Side-chain variants of a minibinder against a metallo-beta-lactamase domain

The starting design was a helical minibinder of 89 residues, set against a patch of helices, strands and loops on a bacterial metallo-beta-lactamase domain-containing protein. All structures and changes in binding described here were computed, not measured.

Target sequence: MHEVYALKYAERDTTACQFFYREASHAPITLHYYVWLILGGPQPILVDTGFLDDDARERGIRNYVSPAAMVERAGVKPGEVPIALITHLHYDHWAGHSLFPGAEYWIQKDEVAFWTGPFGRSPAFRPSANPGALARLVTLNYANRVRIIEGDRQVVPGVRVHRVGGHTAGLQIVTVETQRGTVVLTSDASHFYRNVETRQPVQIITSLPEMLQAFETIHALAGAERLIVAGHDPEVAERFKPVDPGIIRIA

Starting binder sequence: RREPTPEELLEIIERAIEEAKRRGILPPDFDNSFDGAWQLFNYPTFSEVFEIFKDLFREAGFDDYSEEEANFAFLDAVYLYFLGFPVLL

Computed backbone of the complex, before any changes:
């Protein structure tokens, strides 16, 4: 049976009005930055790659620790991660790909198409991009390091990706079967628990209809234990079991 | 009650940004480039610029707006500044 960990590697302070659709409050809120690690099968599976130190400095992100260091603390050598599921290509999910040089990256066709198309560079979307990391995606694809997938797909028995879109054109969420039930790794389909629980989107969206549908998909996939893991919420550490600094056992 | 025009919102946010530069809240070379967005959207900078905007917004004749309404005007103004058009939110 699989085990799932959330690995916190950084933090950023922001305001409620930026993360909850039609929210007016400037109340401070904190984003946590996570990658997720799936263990207990024949090979470890990573979900997202984080970003590098220079993205942290340029974006005012604090308490940065390399995602590779966090994966290593969880007992996996970064160079020996064979599969990385990429939920979407924003900087904080893709820009750390070089930290995992042995991985095959599983990325939705619609996500690749968006960031190589005309709209990713517009002011509405460009701030979330690391263009250097996006350029390296092309090189990695020609090195047979990228698996471009379409729609819902089984990765291994008990681990699936589900294309939901919404936040980005081809955002995918991940489900993991565990002894405690189905874990749903929402990534940025729900930054905070408030997003999915109140069905209130983040402000940065590519498709509002898909964003709203993604909340319903998350609820439908969650099992009786309601093992939902929000993408950036400090509350993950309260809802699940912290086992070491920055390492939270989900199931 | 009269509503601000996009031209009024743009003028007010540009003045708020210039004042934020004078106060050292934003760097002197801050502009509406893609890189500028991160300099503005972090806490507490975003909220500090909002406070400046709110004062200028009221000074411009919109003193009968609630704080919530002023913040929605601010969000529209910020999007106008970076995108060239207001957001429907």
């Amino acid at each position: 049976m699989h085990e799932v960990y959330a690995l916190k590697y950084a933090e950023r302070d922001t305001t409620a009005c930026q993360f909850f659709y039609r929210e007016a409050s400037h109340a401070p809120i904190t984003l946590h930055y996570y990658v997720w690690l799936i263990l207990g099968g024949p090979q470890p599976i990573l979900v997202d790659t984080g970003f590098l130190d220079d993205d942290a400095r340029e974006r005012g992100i604090r308490n940065y620790v390399s995602p590779a260091a966090m994966v290593e603390r969880a007992g996996v050598k970064p160079g020996e991660v064979p599969i990385a599921l990429i939920t979407h290509l924003h900087y904080d999910h893709w820009a750390g790909h070089s930290l995992f040089p042995g991985a095959e990256y599983w990325i939705q066709k619609d996500e690749v198409a968006f960031w190589t198309g005309p709209f990713g560079r517009s002011p509405a979307f460009r701030p979330s991009a690391n263009p250097g990391a996006l350029a390296r995606l092309v090189t990695l694809n020609y090195a047979n390091r990228v698996r471009i997938i379409e729609g819902d797909r089984q990765v291994v028995p008990g681990v699936r990706v589900h294309r939901v879109g919404g936040h980005t054109a081809g955002l995918q969420i991940v489900t993991v079967e565990t002894q405690r039930g189905t874990v749903v790794l929402t990534s940025d389909a729900s930054h905070f628990y408030r997003n999915v629980e109140t069905r209130q989107p983040v402000q940065i969206i590519t498709s509002l209809p898909e964003m709203l549908q993604a909340f319903e998909t998350i609820h439908a996939l969650a099992g009786a234990e309601r093992l939902i893991v929000a993408g950036h919420d400090p509350e993950v550490a309260e809802r699940f079991k912290p086992v070491d600094p920055g390492i939270i056992r989900i199931a | 009650r009269r509503e601000p025009t996009p031209e009024e919102l743009l003028e007010i946010i540009e003045r708020a940004i210039e004042e934020a530069k004078r106060r050292g809240i934003l760097p002197p070379d801050f502009d509406n480039s893609f890189d500028g967005a991160w300099q503005l959207f972090n806490y507490p900078t975003f909220s500090e610029v909002f406070e400046i905007f709110k004062d200028l917004f009221r000074e411009a004749g919109f003193d009968d707006y609630s704080e919530e309404e002023a913040n929605f005007a601010f969000l529209d103004a910020v999007y106008l500044y970076f995108l060239g058009f207001p957001v429907l939110l």

The binder's second helix laid F34 against target P123 and R126, paired D35 with target R126 in a salt bridge, and set W38 among target R12, R59 and Y91. The following loop hydrogen-bonded to the target strand carrying R12 and D13. The third and fourth helices gathered around target H26, while binder F72 covered the target loop from R22 to A24. Each variant was made from the best design so far, called the baseline, and compared with it.

The first variant carried E68K and F72M. Both original residues rested on target A24, and the phenylalanine also met R22 and E23. For this binder, the pair was predicted to hinder binding. No reliable pose emerged, so contacts could not explain the loss.

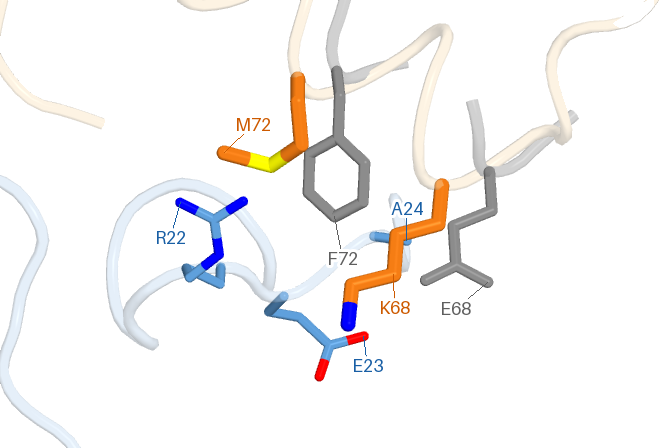
F72M and E68K near target R22, E23 and A24, with old side chains in gray, new ones in orange and target residues in blue. Only one of the repeated predictions is pictured each time, with dashes for its possible hydrogen bonds; only those that persist from model to model count as bonds in the text.

F72E replaced the same ring, while L89I altered a residue that only grazed target Y21 and Q203. The predicted outcome was a large loss of affinity. The binder could not be placed with confidence, but a carboxylate near target E23 seemed a likelier cause than the conservative exchange at position 89.

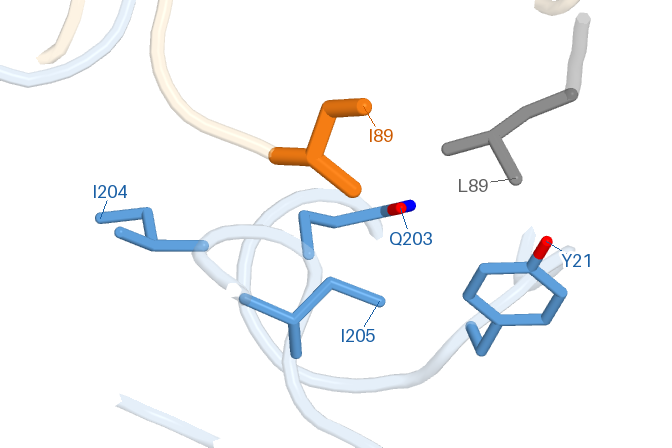
L89I, overlaid on the baseline pose, with target Y21, Q203, I204 and I205.

N42E, Y43H and F74N came together. Binder N42 had hydrogen-bonded to target R12 and the R59 backbone, Y43 had paired its backbone with target D13, and F74 had touched target H26. In the model, these mutations strongly disfavored complex formation. No dependable structure resulted, perhaps because the strand and histidine contacts were disturbed at once.

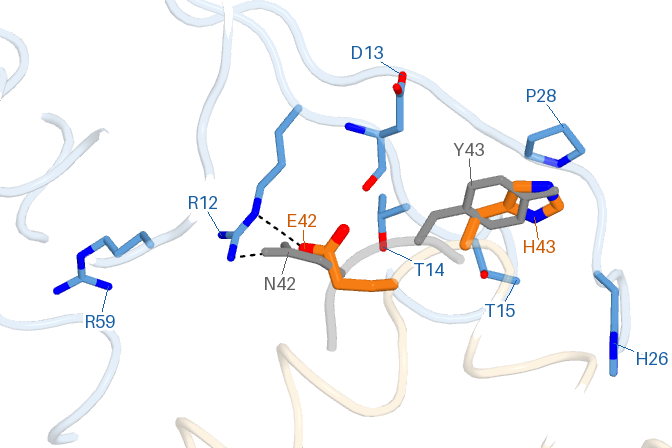
Y43H and N42E with target R12, D13, T14, P28 and R59.

F34I and W38E removed the rings lying against target P123 and R126 and against target R12, R59 and Y91, respectively. They were predicted to hinder binding. The pose was uncertain, although a short, charged glutamate would plausibly replace little of the tryptophan's packing, even beside arginines.

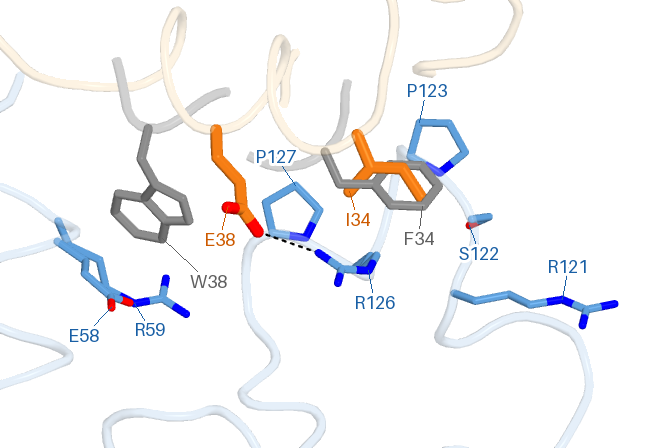
W38E and F34I with target E58, R59, P123 and R126.

W38L, N42A and E68D changed two residues touching target R12 and R59 and one touching target A24. The computed affinity was about the same, and the starting design remained the baseline. The binder shifted: L38 met target E58, A42 had no steady partner, and D68 stayed on target A24. Binder Y43 lost its backbone bond to target D13 but gained packing on T15. New contacts may have offset those lost.

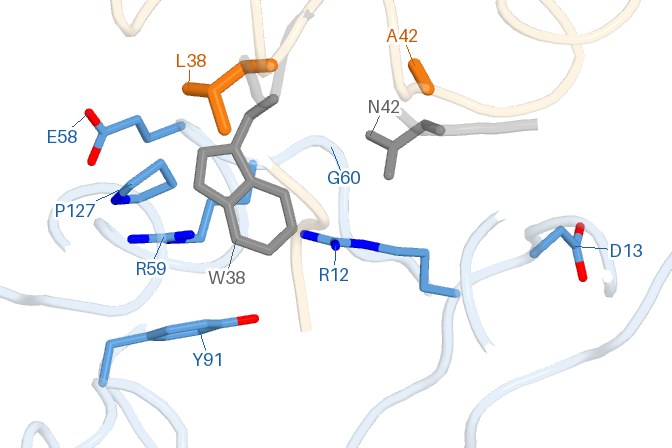
W38L and N42A with target R12, E58, R59 and Y91.

N71Y replaced an asparagine hydrogen-bonded to target H26 and the A24 backbone, and L89S changed the lightly engaged terminal leucine. The prediction was that they disfavored complex formation. No clear binding arrangement was found; tyrosine may have been too bulky for this polar site.

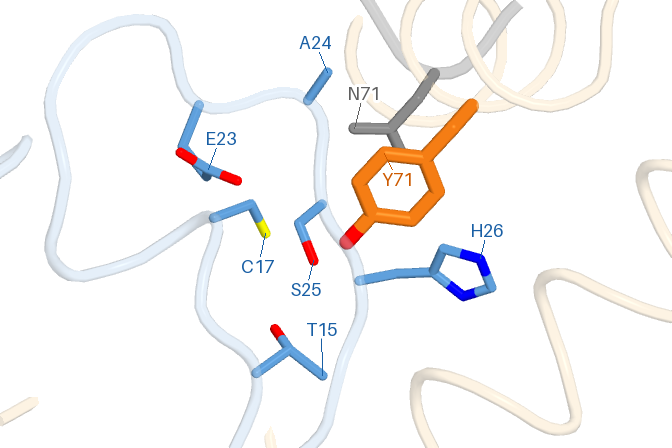
N71Y with target C17, A24, S25 and H26.

F41K and F85L exchanged two phenylalanines. The first had leaned on target Q18 and bonded to it through the backbone, while the second had no lasting target contact. The pair was predicted to help binding and became the baseline. Binder K41 kept the backbone bond without the packing. Binder F34 moved from target P123 to R59 and P127, and binder L83 left target A24. A flexible, polar lysine may have suited the surroundings of the glutamine better, though the two mutations were not separated.

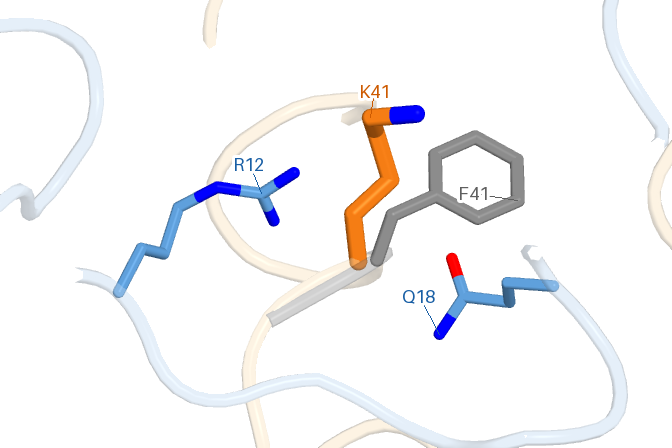
F41K with target R12 and Q18.

F34Y added a hydroxyl to the ring now resting on target R59, R126 and P127, and N42F replaced the amide bonded to target R12 and R59. The expected result was a large loss of affinity. No trustworthy pose was obtained. Since alanine at position 42 had been tolerated in another combination, crowding seemed more plausible than lost hydrogen bonds alone.

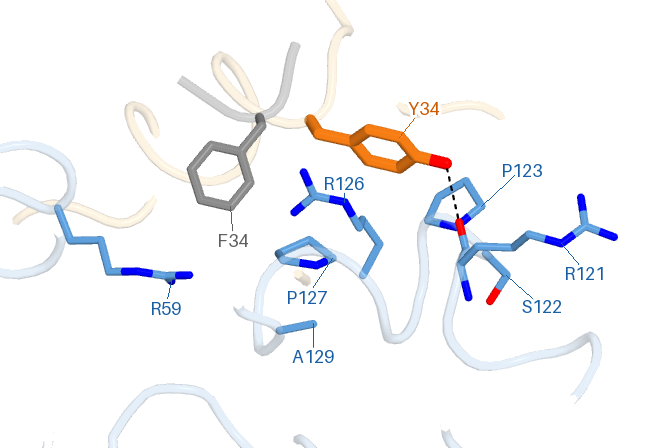
F34Y with target R59, P123, R126 and P127.

N71S shortened the residue bridging target A24 and H26, and L83F enlarged one touching target P123. In the model they favored complex formation, and both were carried forward. Binder S71 preserved both hydrogen bonds and also nestled against target A24. Binder F83 reached target P123 and A124, and binder F46 gained target T15. A small polar group probably allowed a closer approach at one site while a broad ring covered more nonpolar surface at the other.

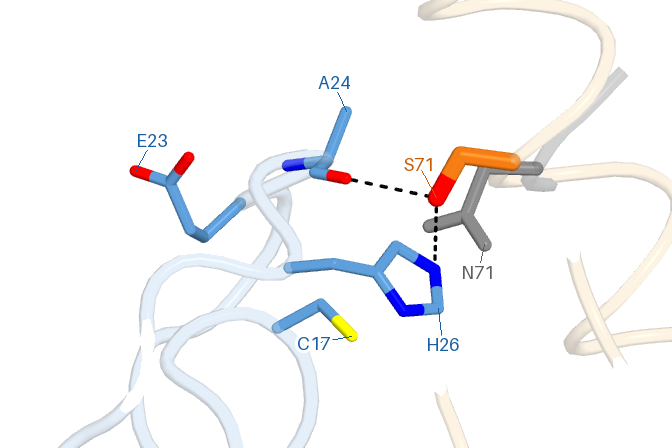
N71S with target C17, E23, A24 and H26.

E68D shortened the acid on target A24, Y79R replaced a tyrosine that brushed target Q203 and I204, and L85F restored a ring at a position without steady contact. For this binder, the set was predicted to help binding, and it became the baseline. Binder R79 formed a hydrogen bond to target Q203, D68 still touched target A24, and F85 remained unengaged. The new bond was the most visible explanation, though its contribution was not isolated.

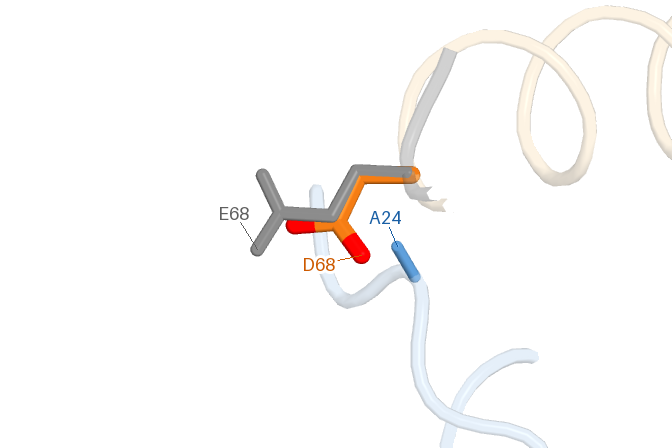
E68D with target A24.

K41F, D68E and F83L returned three positions to their starting residues. The lysine had made backbone bonds to target T14 and Q18, the aspartate had touched target A24, and the phenylalanine had covered target P123 and A124. Predicted affinity fell sharply. Binder F41 regained packing on target Q18 but lacked the T14 bond, L83 no longer reached target A124, and E68 kept its contact. This suggested that at least one of the three reversed mutations had been valuable.

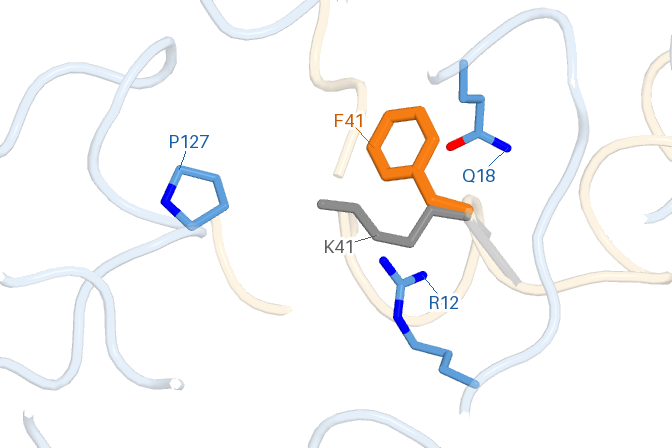
K41F with target R12, Q18 and P127.

F72N and L75P altered fourth-helix residues lying on the target's R22 to A24 loop and on its C17, respectively. They were computed to disfavor complex formation strongly. The pose was unresolved, but proline probably disrupted the helix, and asparagine offered much less surface than the ring.

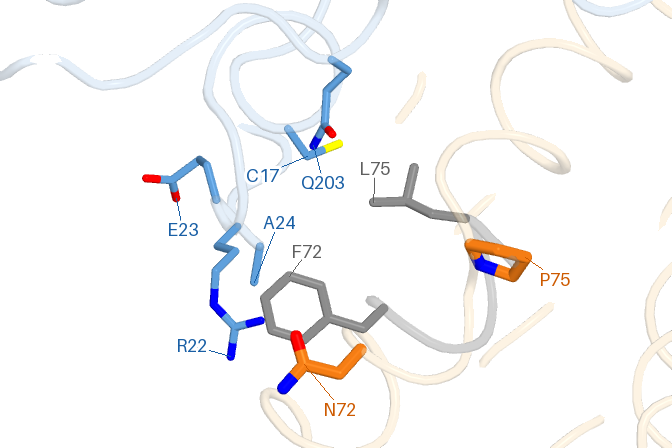
F72N and L75P, overlaid on the baseline pose, with target C17, R22, E23 and A24.

D68A, R79E and L89K changed the partners of target A24, Q203 and Y21, respectively. Together they were predicted to hinder binding. Binder A68 scarcely reached target A24, E79 and K89 had no stable contacts, and K41 lost its bond to target T14. Several small losses may have added up.

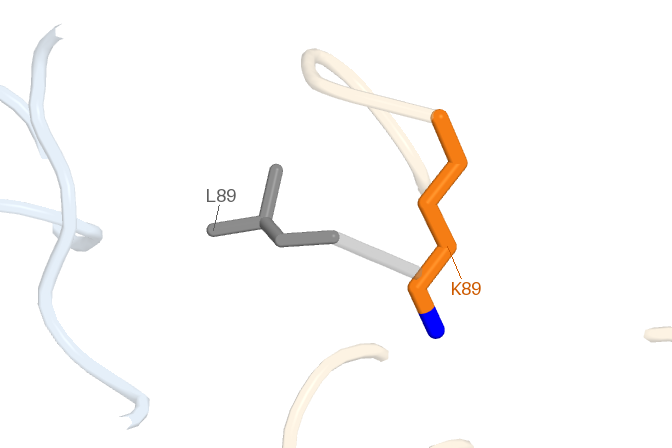
L89K, with the baseline binder overlaid on the variant's pose.

K41L replaced the lysine bonded to target T14 and Q18, and Y43F removed the hydroxyl from a ring lying on target D13, T14 and P28. The predicted outcome was a large loss of affinity. Binder F43 retained the tyrosine's contacts, but L41 bonded only to target Q18, and R79 lost its bond to target Q203. Like phenylalanine, leucine may have been a poor fit for the polar setting of position 41, although these modest changes did not fully explain so large a drop.

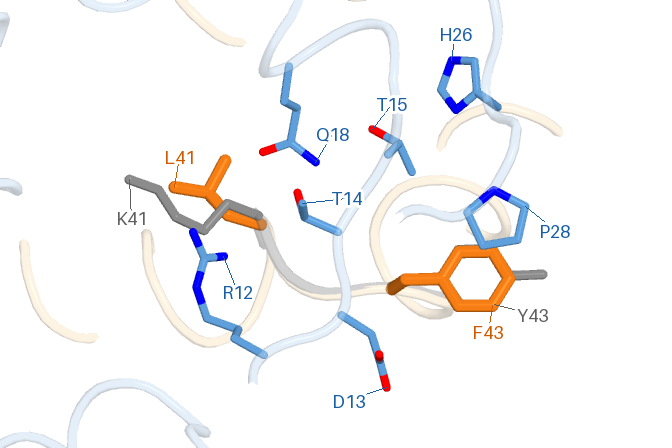
Y43F and K41L with target D13, T14, Q18 and P28.

F34A removed the ring on target R59, R126 and P127, F72L reduced the side chain on target R22 to A24, and L75F enlarged the one on target C17. In the model, the combination disfavored complex formation. Binder A34 lost target R59, and L72 lost target E23, whereas F75 added target Q18 and Q203. Hydrogen bonds also rearranged, with binder K41 releasing target T14 and binder N42 releasing target R12. The added packing apparently failed to compensate.

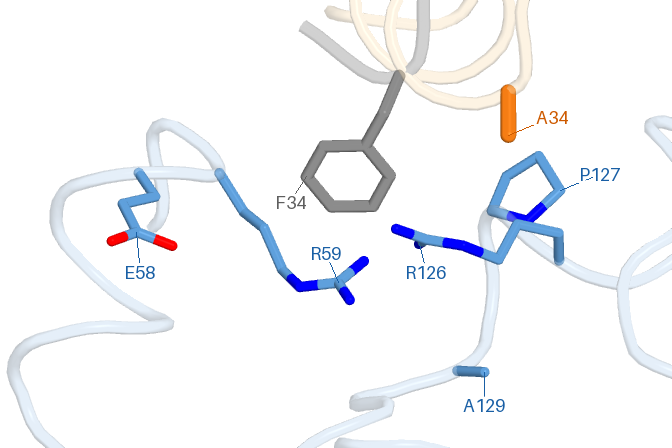
F34A with target R59, R126 and P127.

F72Q and F83M put flexible chains in place of the rings on target R22 to A24 and on target P123 and A124. They were predicted to hinder binding severely. Binder Q72 hydrogen-bonded to the target E23 backbone but gave up the packing, and M83 touched only target P123. A polar bond seemed a poor substitute for broad aromatic coverage.

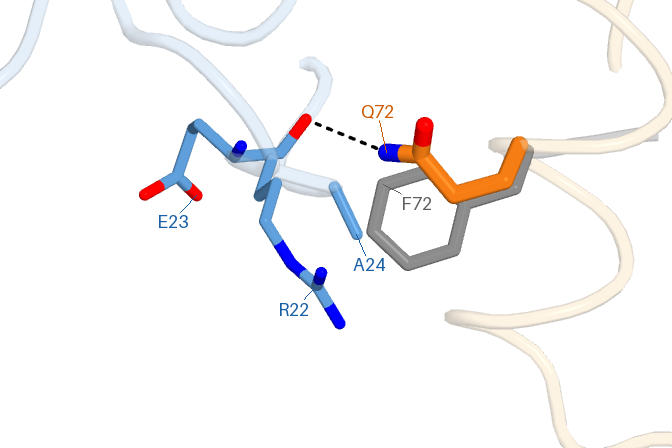
F72Q with target R22, E23 and A24.

W38K replaced the tryptophan, which by now also packed against and hydrogen-bonded to target P127, and Y43E replaced the tyrosine along target D13, T14 and P28. The computed result was a large loss of affinity. No convincing pose remained, plausibly because two broad packing surfaces had become charged chains.

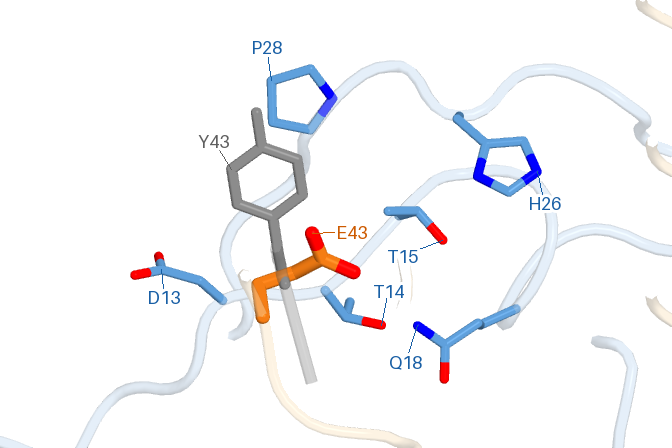
Y43E with target D13, T14, T15 and P28.

The best design was therefore the tenth variant, which differed from the start by F41K, E68D, N71S, Y79R and L83F. Its interface was modelled with confidence, and its predicted binding was far better than that of the starting design.

Final binder sequence: RREPTPEELLEIIERAIEEAKRRGILPPDFDNSFDGAWQLKNYPTFSEVFEIFKDLFREAGFDDYSEDEASFAFLDAVRLYFFGFPVLL

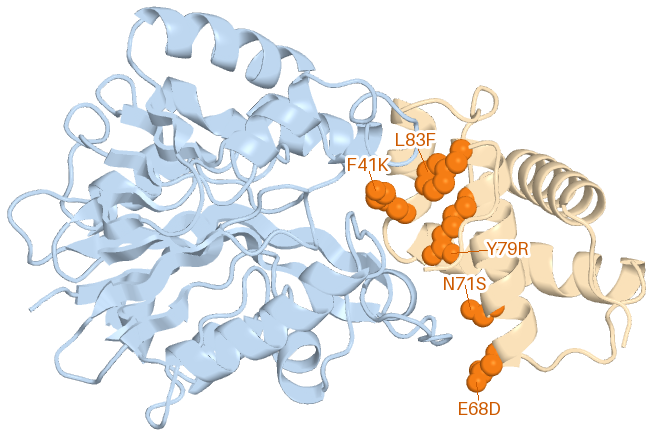
The final complex, with the target in pale blue, the binder in pale orange and side chains that differ from the start as orange spheres.

Because mutations always came in groups, the preferences of single positions remained inferences. The predictions favored aromatic coverage of this target: binder F72 on the target's R22 to A24 loop, F83 on its P123 and A124, Y43 along its D13 strand, and F34 and W38 around its R59 and P127. Every variant that replaced F72 fared worse, whereas W38 and N42 could be exchanged for smaller nonpolar residues in one shifted pose. Binder F46, S47, F50 and F74 surrounded target H26.

Among polar residues, the predictions favored lysine at binder position 41 beside target T14 and Q18, a small hydrogen-bonding serine at 71 between target A24 and H26, and arginine at 79 reaching target Q203, with less clear evidence for aspartate at 68. They argued against charge at binder positions 38, 43 and 72, bulky rings at 42 and 71, hydrophobic residues at 41, an acid at 79, and proline within the fourth helix.